# Fitting a nanobody to a DUF427 protein

A surface that mixes aromatic rings, charged side chains and exposed backbone poses a chemical problem: a binder must cover the nonpolar parts without leaving buried polar groups unpartnered. Here the surface belongs to a DUF427 domain-containing protein from Spirochaetia, and the binder is a nanobody. All structures and binding outcomes are computed, not measured.

Target sequence: MAEHYAEIQKVEGPFRVEYNGNVLAESDYAMELQEYHPSYEFQPVYYLPDSALHKDEFQSNDHQTSCPIKGKAAYLDLKLDGETVENIAWTYPNPLESARELENTYAFDPAKKVKIFRNGEQITRWGIRKKS

Starting nanobody: EVQLVESGGGLVQPGGSLRLSCAASGFTLSKRANSWVRQAPGKGLEWIGTIDQDGNTDYNPSLKSLVTISRDNSKNTLYLQMNSLRAEDTATYYCAAFPAETDDLSGPYMFYWGQGTTVTVSS

Here is the predicted structure of the unmutated complex.
């Protein structure tokens, strides 16, 4: 079966997101997005509920991306201690049906030097790996 | 600004051939795995094939004899050659650049997708 698809499930935390030692978000759970591909293994992406964010540090921007599976993503900047980190997080305000469970949740980009912890352990693997 | 733009779609007769292009800007296509997928009207996404950073290709077994994926790194462009087209190949065709690999700390850790180009196979 030659399919590329995603599955979303609620997973227990606790989850914590940090930037330069500052807590950006905390949640008892996340929505885990797991993509599957015939040739690649995907690391899961964790989407935290809106209520988990320390919202005072975030600012919406005009950047958008599109995905035929998930829909249009909107992005947040982080404004902290006089610094702006562009596109540190994204969300799908109107997700496509296959991704409806991501509504009102946010994922964080590890390339922006965020650290994401689950059960006190830092998640250190993200992205993809070709299957052997 | 990161962008993928597909082109080359249109009407083609059954049995015909067509080459689709996917031009990337704002990032280097060959630093990522790239893929072609398609979506027939009312259907889900069907994987066509993938080309990795080294140029190695892997194909959907049901399409393997009909398609060839290539990449011209000097033009930052991905190609899909399709032969012996049938009515069932009518679809919107998308190119995608895969997320960064686990050891590549530069990211990004999301797909980049094109807007799609439509191919209609009809007499």
């Amino acid at each position: 079966m030659a399919e590329h698809y995603a599955e979303i499930q609620k997973v227990e935390g606790p989850f914590r997101v940090e930037y330069n030692g500052n807590v950006l978000a905390e949640s008892d759970y996340a929505m885990e997005l797991q993509e599957y591909h015939p040739s690649y293994e995907f690391q899961p992406v964790y989407y935290l509920p809106d209520s988990a964010l320390h919202k005072d540090e975030f600012q919406s921007n005009d950047h958008q991306t599109s995905c035929p599976i998930k829909g249009k993503a909107a992005y947040l900047d982080l404004k902290l201690d006089g610094e702006t980190v562009e596109n540190i997080a994204w969300t799908y305000p109107n997700p496509l049906e296959s991704a409806r469970e991501l509504e009102n949740t946010y994922a964080f980009d590890p390339a922006k030097k965020v650290k994401i912890f689950r059960n006190g352990e830092q998640i250190t693997r993200w992205g993809i790996r070709k299957k052997s | 600004e990161v962008q993928l733009v597909e082109s080359g779609g249109g009407l083609v007769q059954p049995g015909g051939s067509l080459r689709l292009s996917c031009a990337a800007s704002g990032f280097t296509l060959s630093k990522r795995a790239n893929s072609w997928v398609r979506q027939a009207p009312g259907k889900g996404l069907e994987w066509i094939g993938t080309i990795d950073q080294d140029g190695n290709t892997d194909y959907n077994p049901s399409l393997k004899s009909l398609v060839t994926i290539s990449r011209d790194n000097s033009k930052n462009t991905l190609y899909l050659q399709m032969n012996s087209l049938r009515a069932e190949d009518t679809a919107t065709y998308y190119c995608a650049a895969f997320p960064a690999e686990t050891d590549d700390l530069s990211g990004p850790y999301m797909f980049y997708w094109g807007q799609g180009t439509t191919v209609t196979v009809s007499s």

Numbering runs sequentially along each chain, not by an antibody scheme. Each variant is made from the best design so far, and every mutation lies in one of the binder's three variable loops (CDRs).

## p.Ser106Asp, p.Gly107Val and p.Met110Lys

In CDR3, Ser106 and Gly107 graze target Ala111, while binder Met110 rests on target Tyr75 and Trp90. Versus the starting design, this variant is predicted to bind about equally well, and is not kept.

Binder Lys110 retains target Trp90 and hydrogen-bonds to Tyr92, but binder Thr102 loses its hydrogen bonds to target Ile128. Gains and losses may cancel.

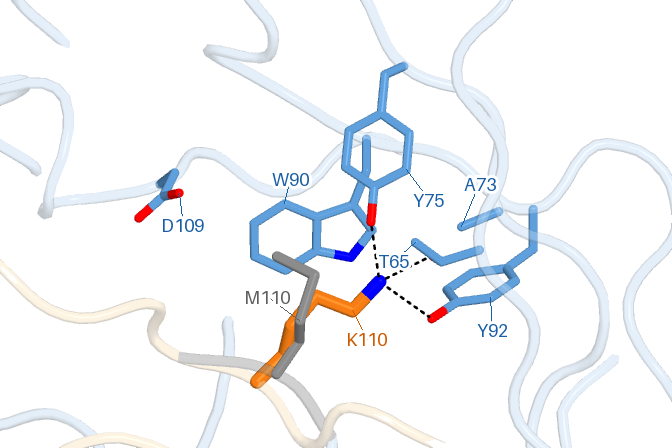
p.Met110Lys, with the old side chain gray, the new one orange, and target residues including Tyr75, Trp90 and Tyr92 blue. In every panel, a dashed line is a polar contact in that particular model; the text counts only contacts that most of the models share.

## p.Asp52Trp and p.Ala100Phe

Asp52 in CDR2 forms a salt bridge with target Lys130, and Ala100 in CDR3 shares a backbone hydrogen bond with target Ile128. Carrying both mutations, the binder is expected to attach less firmly.

The new tryptophan lies against target Ser39, Tyr40 and Lys130, the phenylalanine finds no steady partner, and the binder shifts. Replacing a charge pair with bulk may contribute.

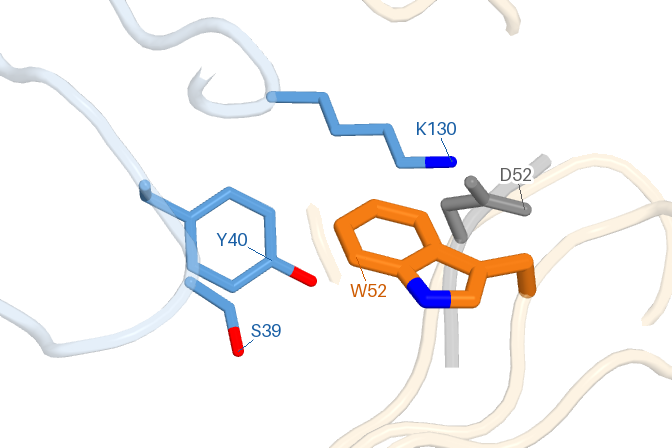
p.Asp52Trp beside target Ser39, Tyr40 and Lys130.

## p.Ser35Tyr, p.Phe98Tyr and p.Pro99Val

Ser35 in CDR1 brushes target His37. In CDR3, Phe98 and Pro99 both touch target Phe42 and Ile128, the phenylalanine also reaching His37 and Tyr40. Swap in these mutations and the modelled binder ends up far weaker.

No reliable bound arrangement emerges, so contacts cannot explain the loss.

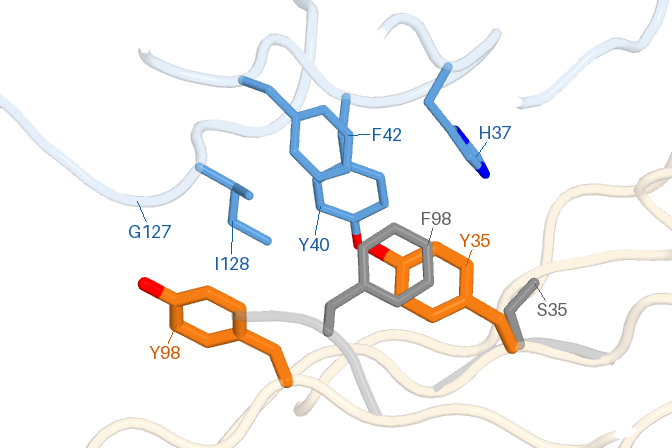
p.Phe98Tyr and p.Ser35Tyr, laid onto the earlier pose, near target His37, Tyr40, Phe42 and Ile128.

## p.Thr50Leu, p.Asn56Gln and p.Met110Leu

In CDR2, Thr50 touches target Tyr40 and Asn56 has no steady partner; binder Met110 covers target Tyr75 and Trp90. When these mutations are applied, contact with the target is predicted to weaken.

Binder Leu50 still meets target Tyr40, but binder Leu110 loses both aromatic partners. Branched leucine may lack methionine's reach.

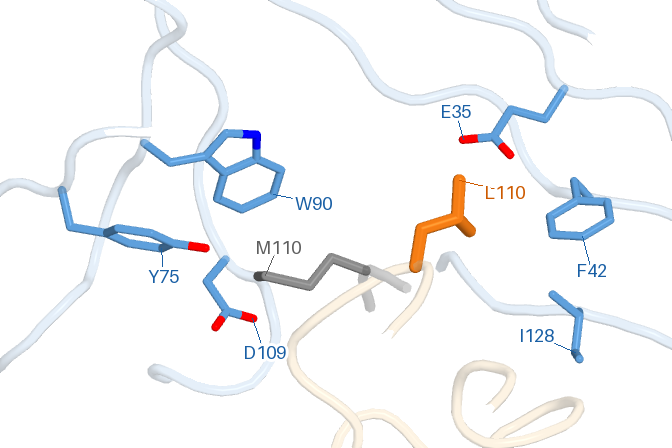
p.Met110Leu near target Tyr75 and Trp90.

## p.Phe98His, p.Pro99Val and p.Thr102Gln

Binder Phe98 and Pro99 cover target Phe42 and Ile128, while binder Thr102 hydrogen-bonds to the target backbone at Trp126 and Ile128. Versus the best design so far, the variant is predicted to bind far worse.

Its placement is uncertain. Disturbed packing and the loss of proline's rigidity are possible causes.

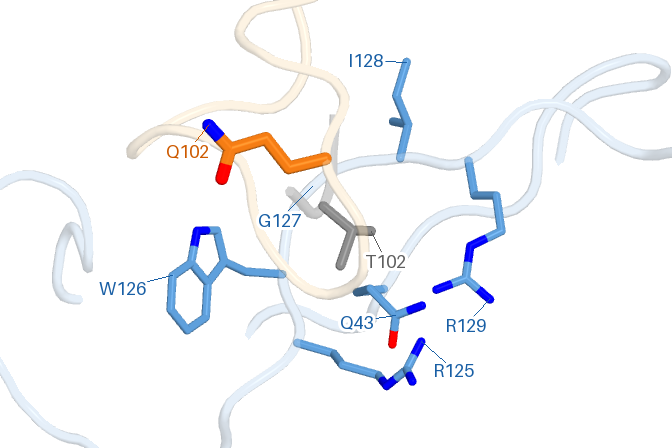
p.Thr102Gln, laid onto the earlier pose, near target Arg125, Trp126 and Ile128.

## p.Thr50Phe and p.Ala100Tyr

Binder Thr50 sits against target Tyr40, and binder Ala100 pairs with the backbone of target Ile128. Carrying two aromatic replacements, the binder is expected to attach much less firmly.

The complex cannot be modelled with confidence, so crowding near target Tyr40 is only a conjecture.

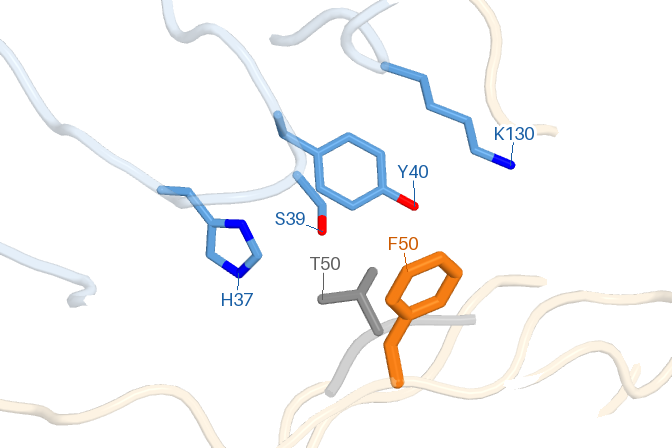
p.Thr50Phe near target His37, Ser39 and Tyr40.

## p.Asp58His, p.Glu101Trp and p.Tyr109Ile

Asp58 in CDR2 hydrogen-bonds to target Ser39. In CDR3, Glu101 touches target Ile128, and Tyr109 spans target Pro110, Ala111, Trp126 and Gly127. Swap in all three and the prediction is a far weaker binder.

Without a dependable structure, the loss cannot be traced to particular contacts.

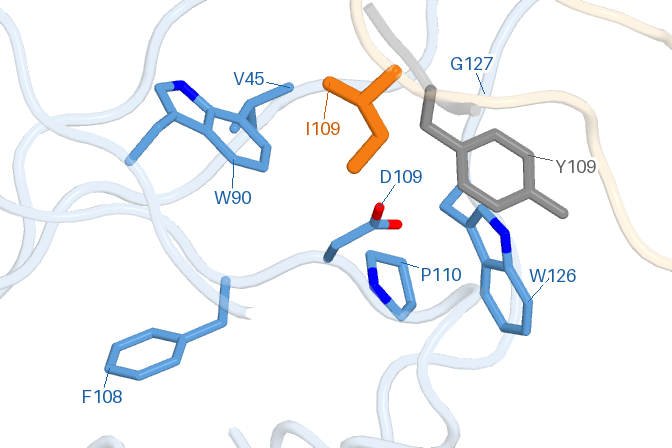
p.Tyr109Ile near target Pro110, Trp126 and Gly127.

## p.Ala100Phe and p.Gly107Val

Binder Ala100 meets target Ile128 through its backbone, and binder Gly107 skims target Ala111. When this pair is applied, predicted binding strengthens greatly. The variant becomes the best design so far.

Binder Phe100 settles against target Tyr40, while binder Val107 remains peripheral. CDR3 adjusts: its Pro99 gains a backbone hydrogen bond to target Ile128, and its Phe98 exchanges target His37 and Tyr40 for His4. Aromatic packing plausibly helps, although each mutation has already appeared in another combination without a gain.

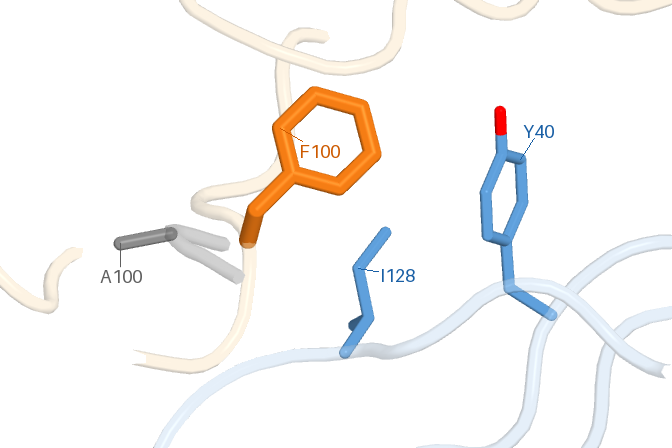
p.Ala100Phe near target Tyr40 and Ile128, with the earlier binder laid onto the variant's pose.

## p.Phe100Ala and p.Leu105Asp

Binder Phe100 now rests on target Tyr40, and Leu105 in CDR3 lightly touches target Pro110, Ala111, Gln122 and Trp126. Versus the best design so far, the variant is computed to bind worse.

The alanine still reaches target Tyr40, but the aspartate has no steady partner and binder Pro99 loses its backbone bond. Removing the ring may leave the region underfilled.

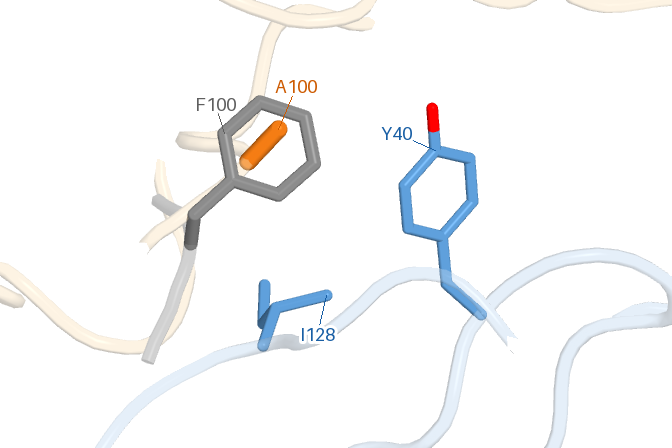
p.Phe100Ala beside target Tyr40 and Ile128.

## p.Ala33Ile, p.Asp52Tyr and p.Met110Phe

Ala33 in CDR1 touches target Tyr40, binder Asp52 pairs with target Lys130, and binder Met110 lies on target Tyr75 and Trp90. Carrying these mutations, the binder is expected to attach far less firmly.

The isoleucine meets target Ile128, the tyrosine hydrogen-bonds to target Tyr40, and the phenylalanine trades target Tyr75 for Asp109. Losing the salt bridge and methionine's fit may outweigh these additions.

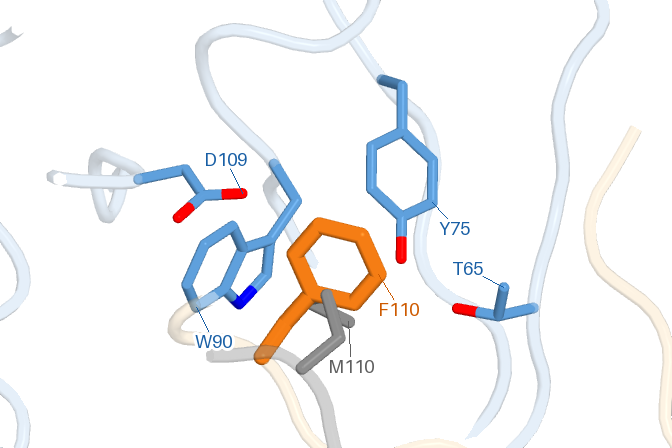
p.Met110Phe near target Tyr75, Trp90 and Asp109.

## p.Glu101Trp, p.Tyr109Leu and p.Met110Trp

Binder Glu101 forms salt bridges with target Arg125 and Arg129, while binder Tyr109 and Met110 cover a patch including target Tyr75, Trp90 and Trp126. Swap in these mutations and the modelled binder ends up much weaker.

Both tryptophans find contacts, but the salt bridges vanish, and binder positions 109 and 110 both release target Trp90. Added bulk apparently does not compensate.

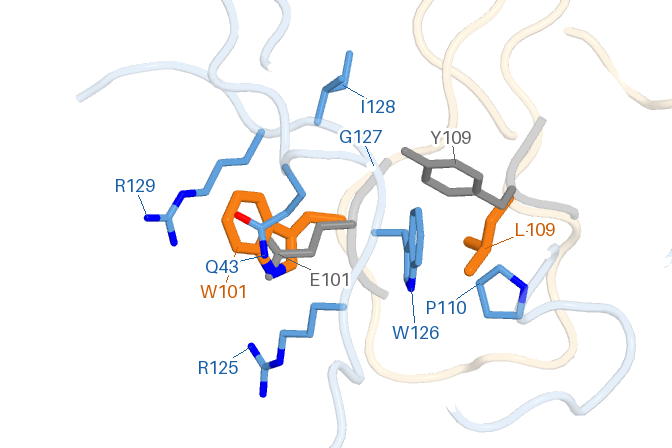
p.Glu101Trp and p.Tyr109Leu near target Pro110, Arg125, Trp126 and Arg129.

## p.Phe98Val, p.Pro99Ile and p.Leu105Tyr

Binder Phe98 nestles among target His4, Phe42 and Ile128, binder Pro99 bonds to the target backbone, and binder Leu105 makes only glancing contacts. When the mutations are applied, predicted binding weakens sharply.

The binder shifts. Its Val98 touches target Tyr40 and Ile128, and its Ile99 makes no lasting contact. The phenylalanine-proline pair probably helps seat CDR3, consistent with both earlier replacements of that pair.

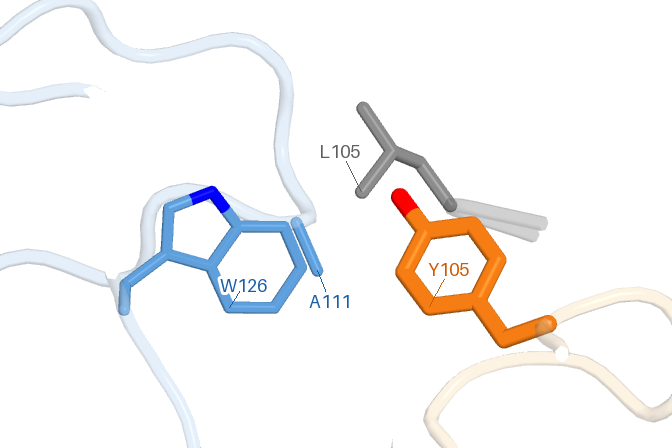
p.Leu105Tyr near target Ala111 and Trp126, with the earlier binder laid onto the variant's pose.

## p.Ala33Ile and p.Leu105Asp

Binder Ala33 touches target Tyr40, and binder Leu105 grazes the surface around target Ala111. Versus the best design so far, this variant is predicted to bind worse.

The aspartate stays marginal. Binder Ile33 spans target Tyr40 and Ile128, but binder Phe100 loses its hold on that tyrosine, suggesting that the two large side chains compete.

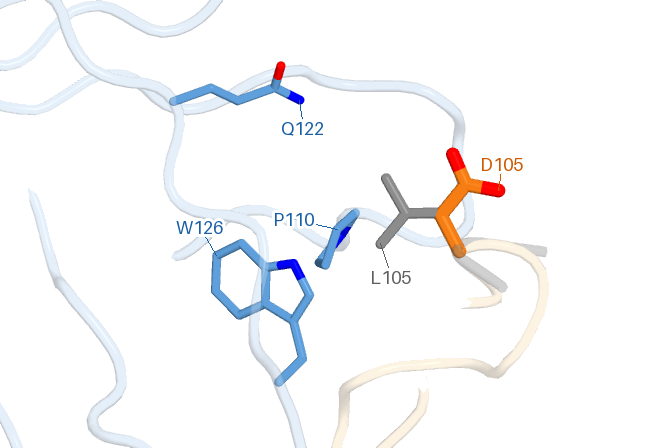
p.Leu105Asp near target Pro110, Gln122 and Trp126.

## p.Ala33Ile, p.Phe100Ala and p.Leu105Asp

Binder Ala33 and Phe100 share target Tyr40, with binder Leu105 at the interface's edge. Carrying all three mutations, the binder is expected to attach more firmly, and it becomes the best design so far.

Binder Ile33 covers target Tyr40 and Ile128, while binder Ala100 and Asp105 contribute little contact. Two earlier variants each differ from this one at a single position. Together they indicate that isoleucine beats alanine at 33 when 100 is small, and alanine beats phenylalanine at 100 when 33 is large. The region seems to suit one bulky side chain.

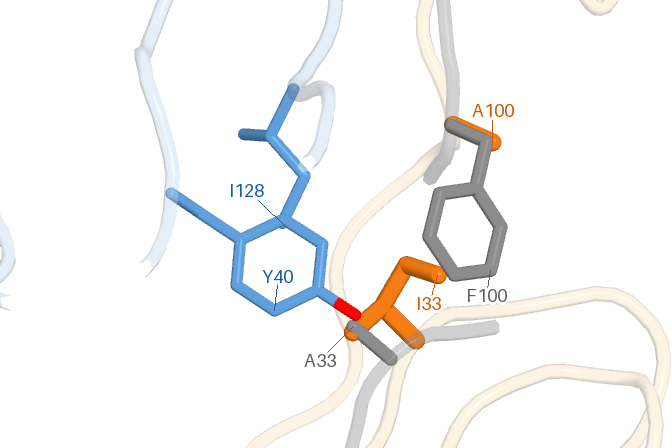
p.Ala33Ile and p.Phe100Ala beside target Tyr40 and Ile128.

## p.Ile33Val, p.Asp105Thr and p.Tyr109Ala

Binder Ile33 touches target Tyr40 and Ile128, binder Asp105 is unpartnered, and binder Tyr109 lies against target Val45, Pro110 and Trp126. Swap in these mutations and the modelled binder ends up stronger. All three are carried forward.

The valine keeps both partners, and the threonine engages target Ala111 and Lys113. The alanine gives up only target Val45, retaining a backbone hydrogen bond to target Asp109. Threonine's packing may supply the gain, but no variant isolates it.

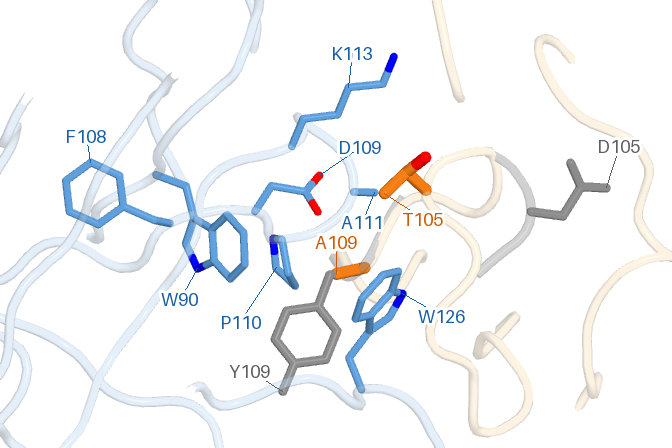
p.Tyr109Ala and p.Asp105Thr near target Asp109, Pro110, Ala111, Lys113 and Trp126.

## p.Ala100Val, p.Glu101Val and p.Thr105Asp

Binder Ala100 skims target residues 126 to 128. Binder Glu101 hydrogen-bonds to target Gln43 and pairs with Arg125 and Arg129, while binder Thr105 touches target Ala111 and Lys113. When these mutations are applied, contact is predicted to weaken.

Binder Val101 packs broadly but cannot form salt bridges, and binder Asp103 loses its own to target Arg125. The new aspartate retains only target Lys113. Lost charge pairing is a likely cause.

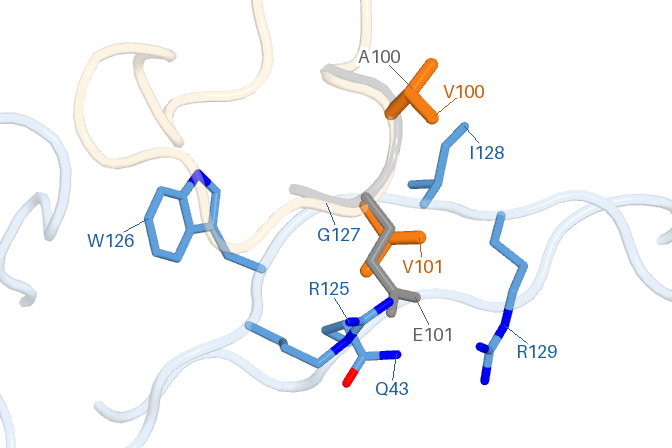
p.Glu101Val and p.Ala100Val near target Gln43, Arg125, Ile128 and Arg129.

## p.Val33Ile, p.Glu101Val and p.Phe111Glu

Binder Val33 contacts target Tyr40 and Ile128, binder Glu101 bridges the two target arginines, and Phe111 in CDR3 rests on target Glu35 and Phe42. Versus the best design so far, the variant is computed to bind worse.

The isoleucine preserves its position's contacts, but the arginine bridges from position 101 disappear again. Binder Glu111 pairs with target Lys70 yet approaches target Glu35, where repulsion may add to the cost.

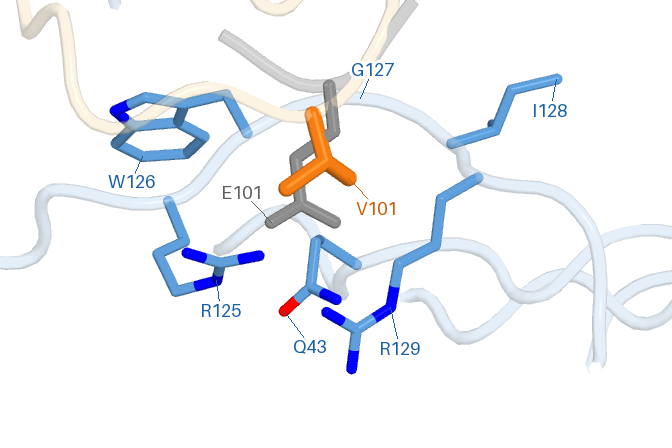
p.Glu101Val near target Gln43, Arg125 and Arg129.

## The resulting design

The best design overall carries p.Ala33Val, p.Leu105Thr, p.Gly107Val and p.Tyr109Ala relative to the start. It is predicted to bind far better, with a confidently modelled interface.

Final sequence: EVQLVESGGGLVQPGGSLRLSCAASGFTLSKRVNSWVRQAPGKGLEWIGTIDQDGNTDYNPSLKSLVTISRDNSKNTLYLQMNSLRAEDTATYYCAAFPAETDDTSVPAMFYWGQGTTVTVSS

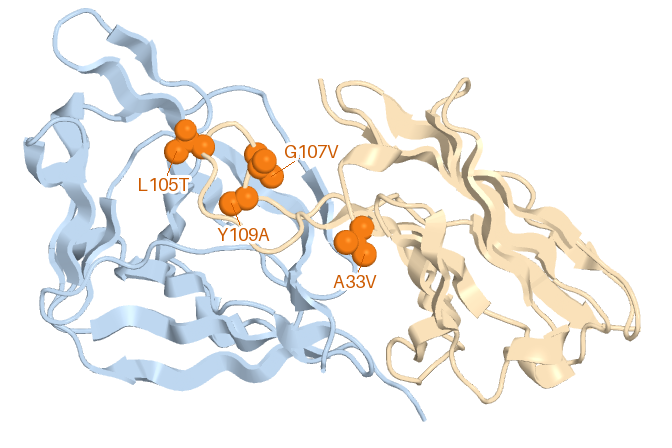
The whole complex, with the target pale blue, the binder pale orange and side chains that differ from the start as orange spheres.

## What this target wants from a binder

The predictions favor a CDR3 that pairs its backbone with target Trp126 and Ile128. Within that loop, they favor the Phe98-Pro99 pair, glutamate at 101 facing target Arg125 and Arg129, and phenylalanine at 111 against target Phe42. Binder position 110 suits a long, flexible chain such as methionine over target Trp90, while threonine at 105 and alanine at 109 suffice.

Near target Tyr40, they favor one larger hydrophobic residue: valine or isoleucine at binder position 33 with alanine at 100, ahead of designs with Ala33 and Phe100. Binder Thr50 and Asp58 support this region. Framework Leu45, Trp47, Tyr94 and Trp113, never varied here, together cover the target's N terminus and its loops around His37 and Pro68.

The predictions disfavor bulk at binder positions 50 and 52, large side chains at both 33 and 100, a hydrophobic residue at 101, and negative charge beside target Glu35. Most of these cautions are inferred from combined mutations, so their individual costs remain uncertain.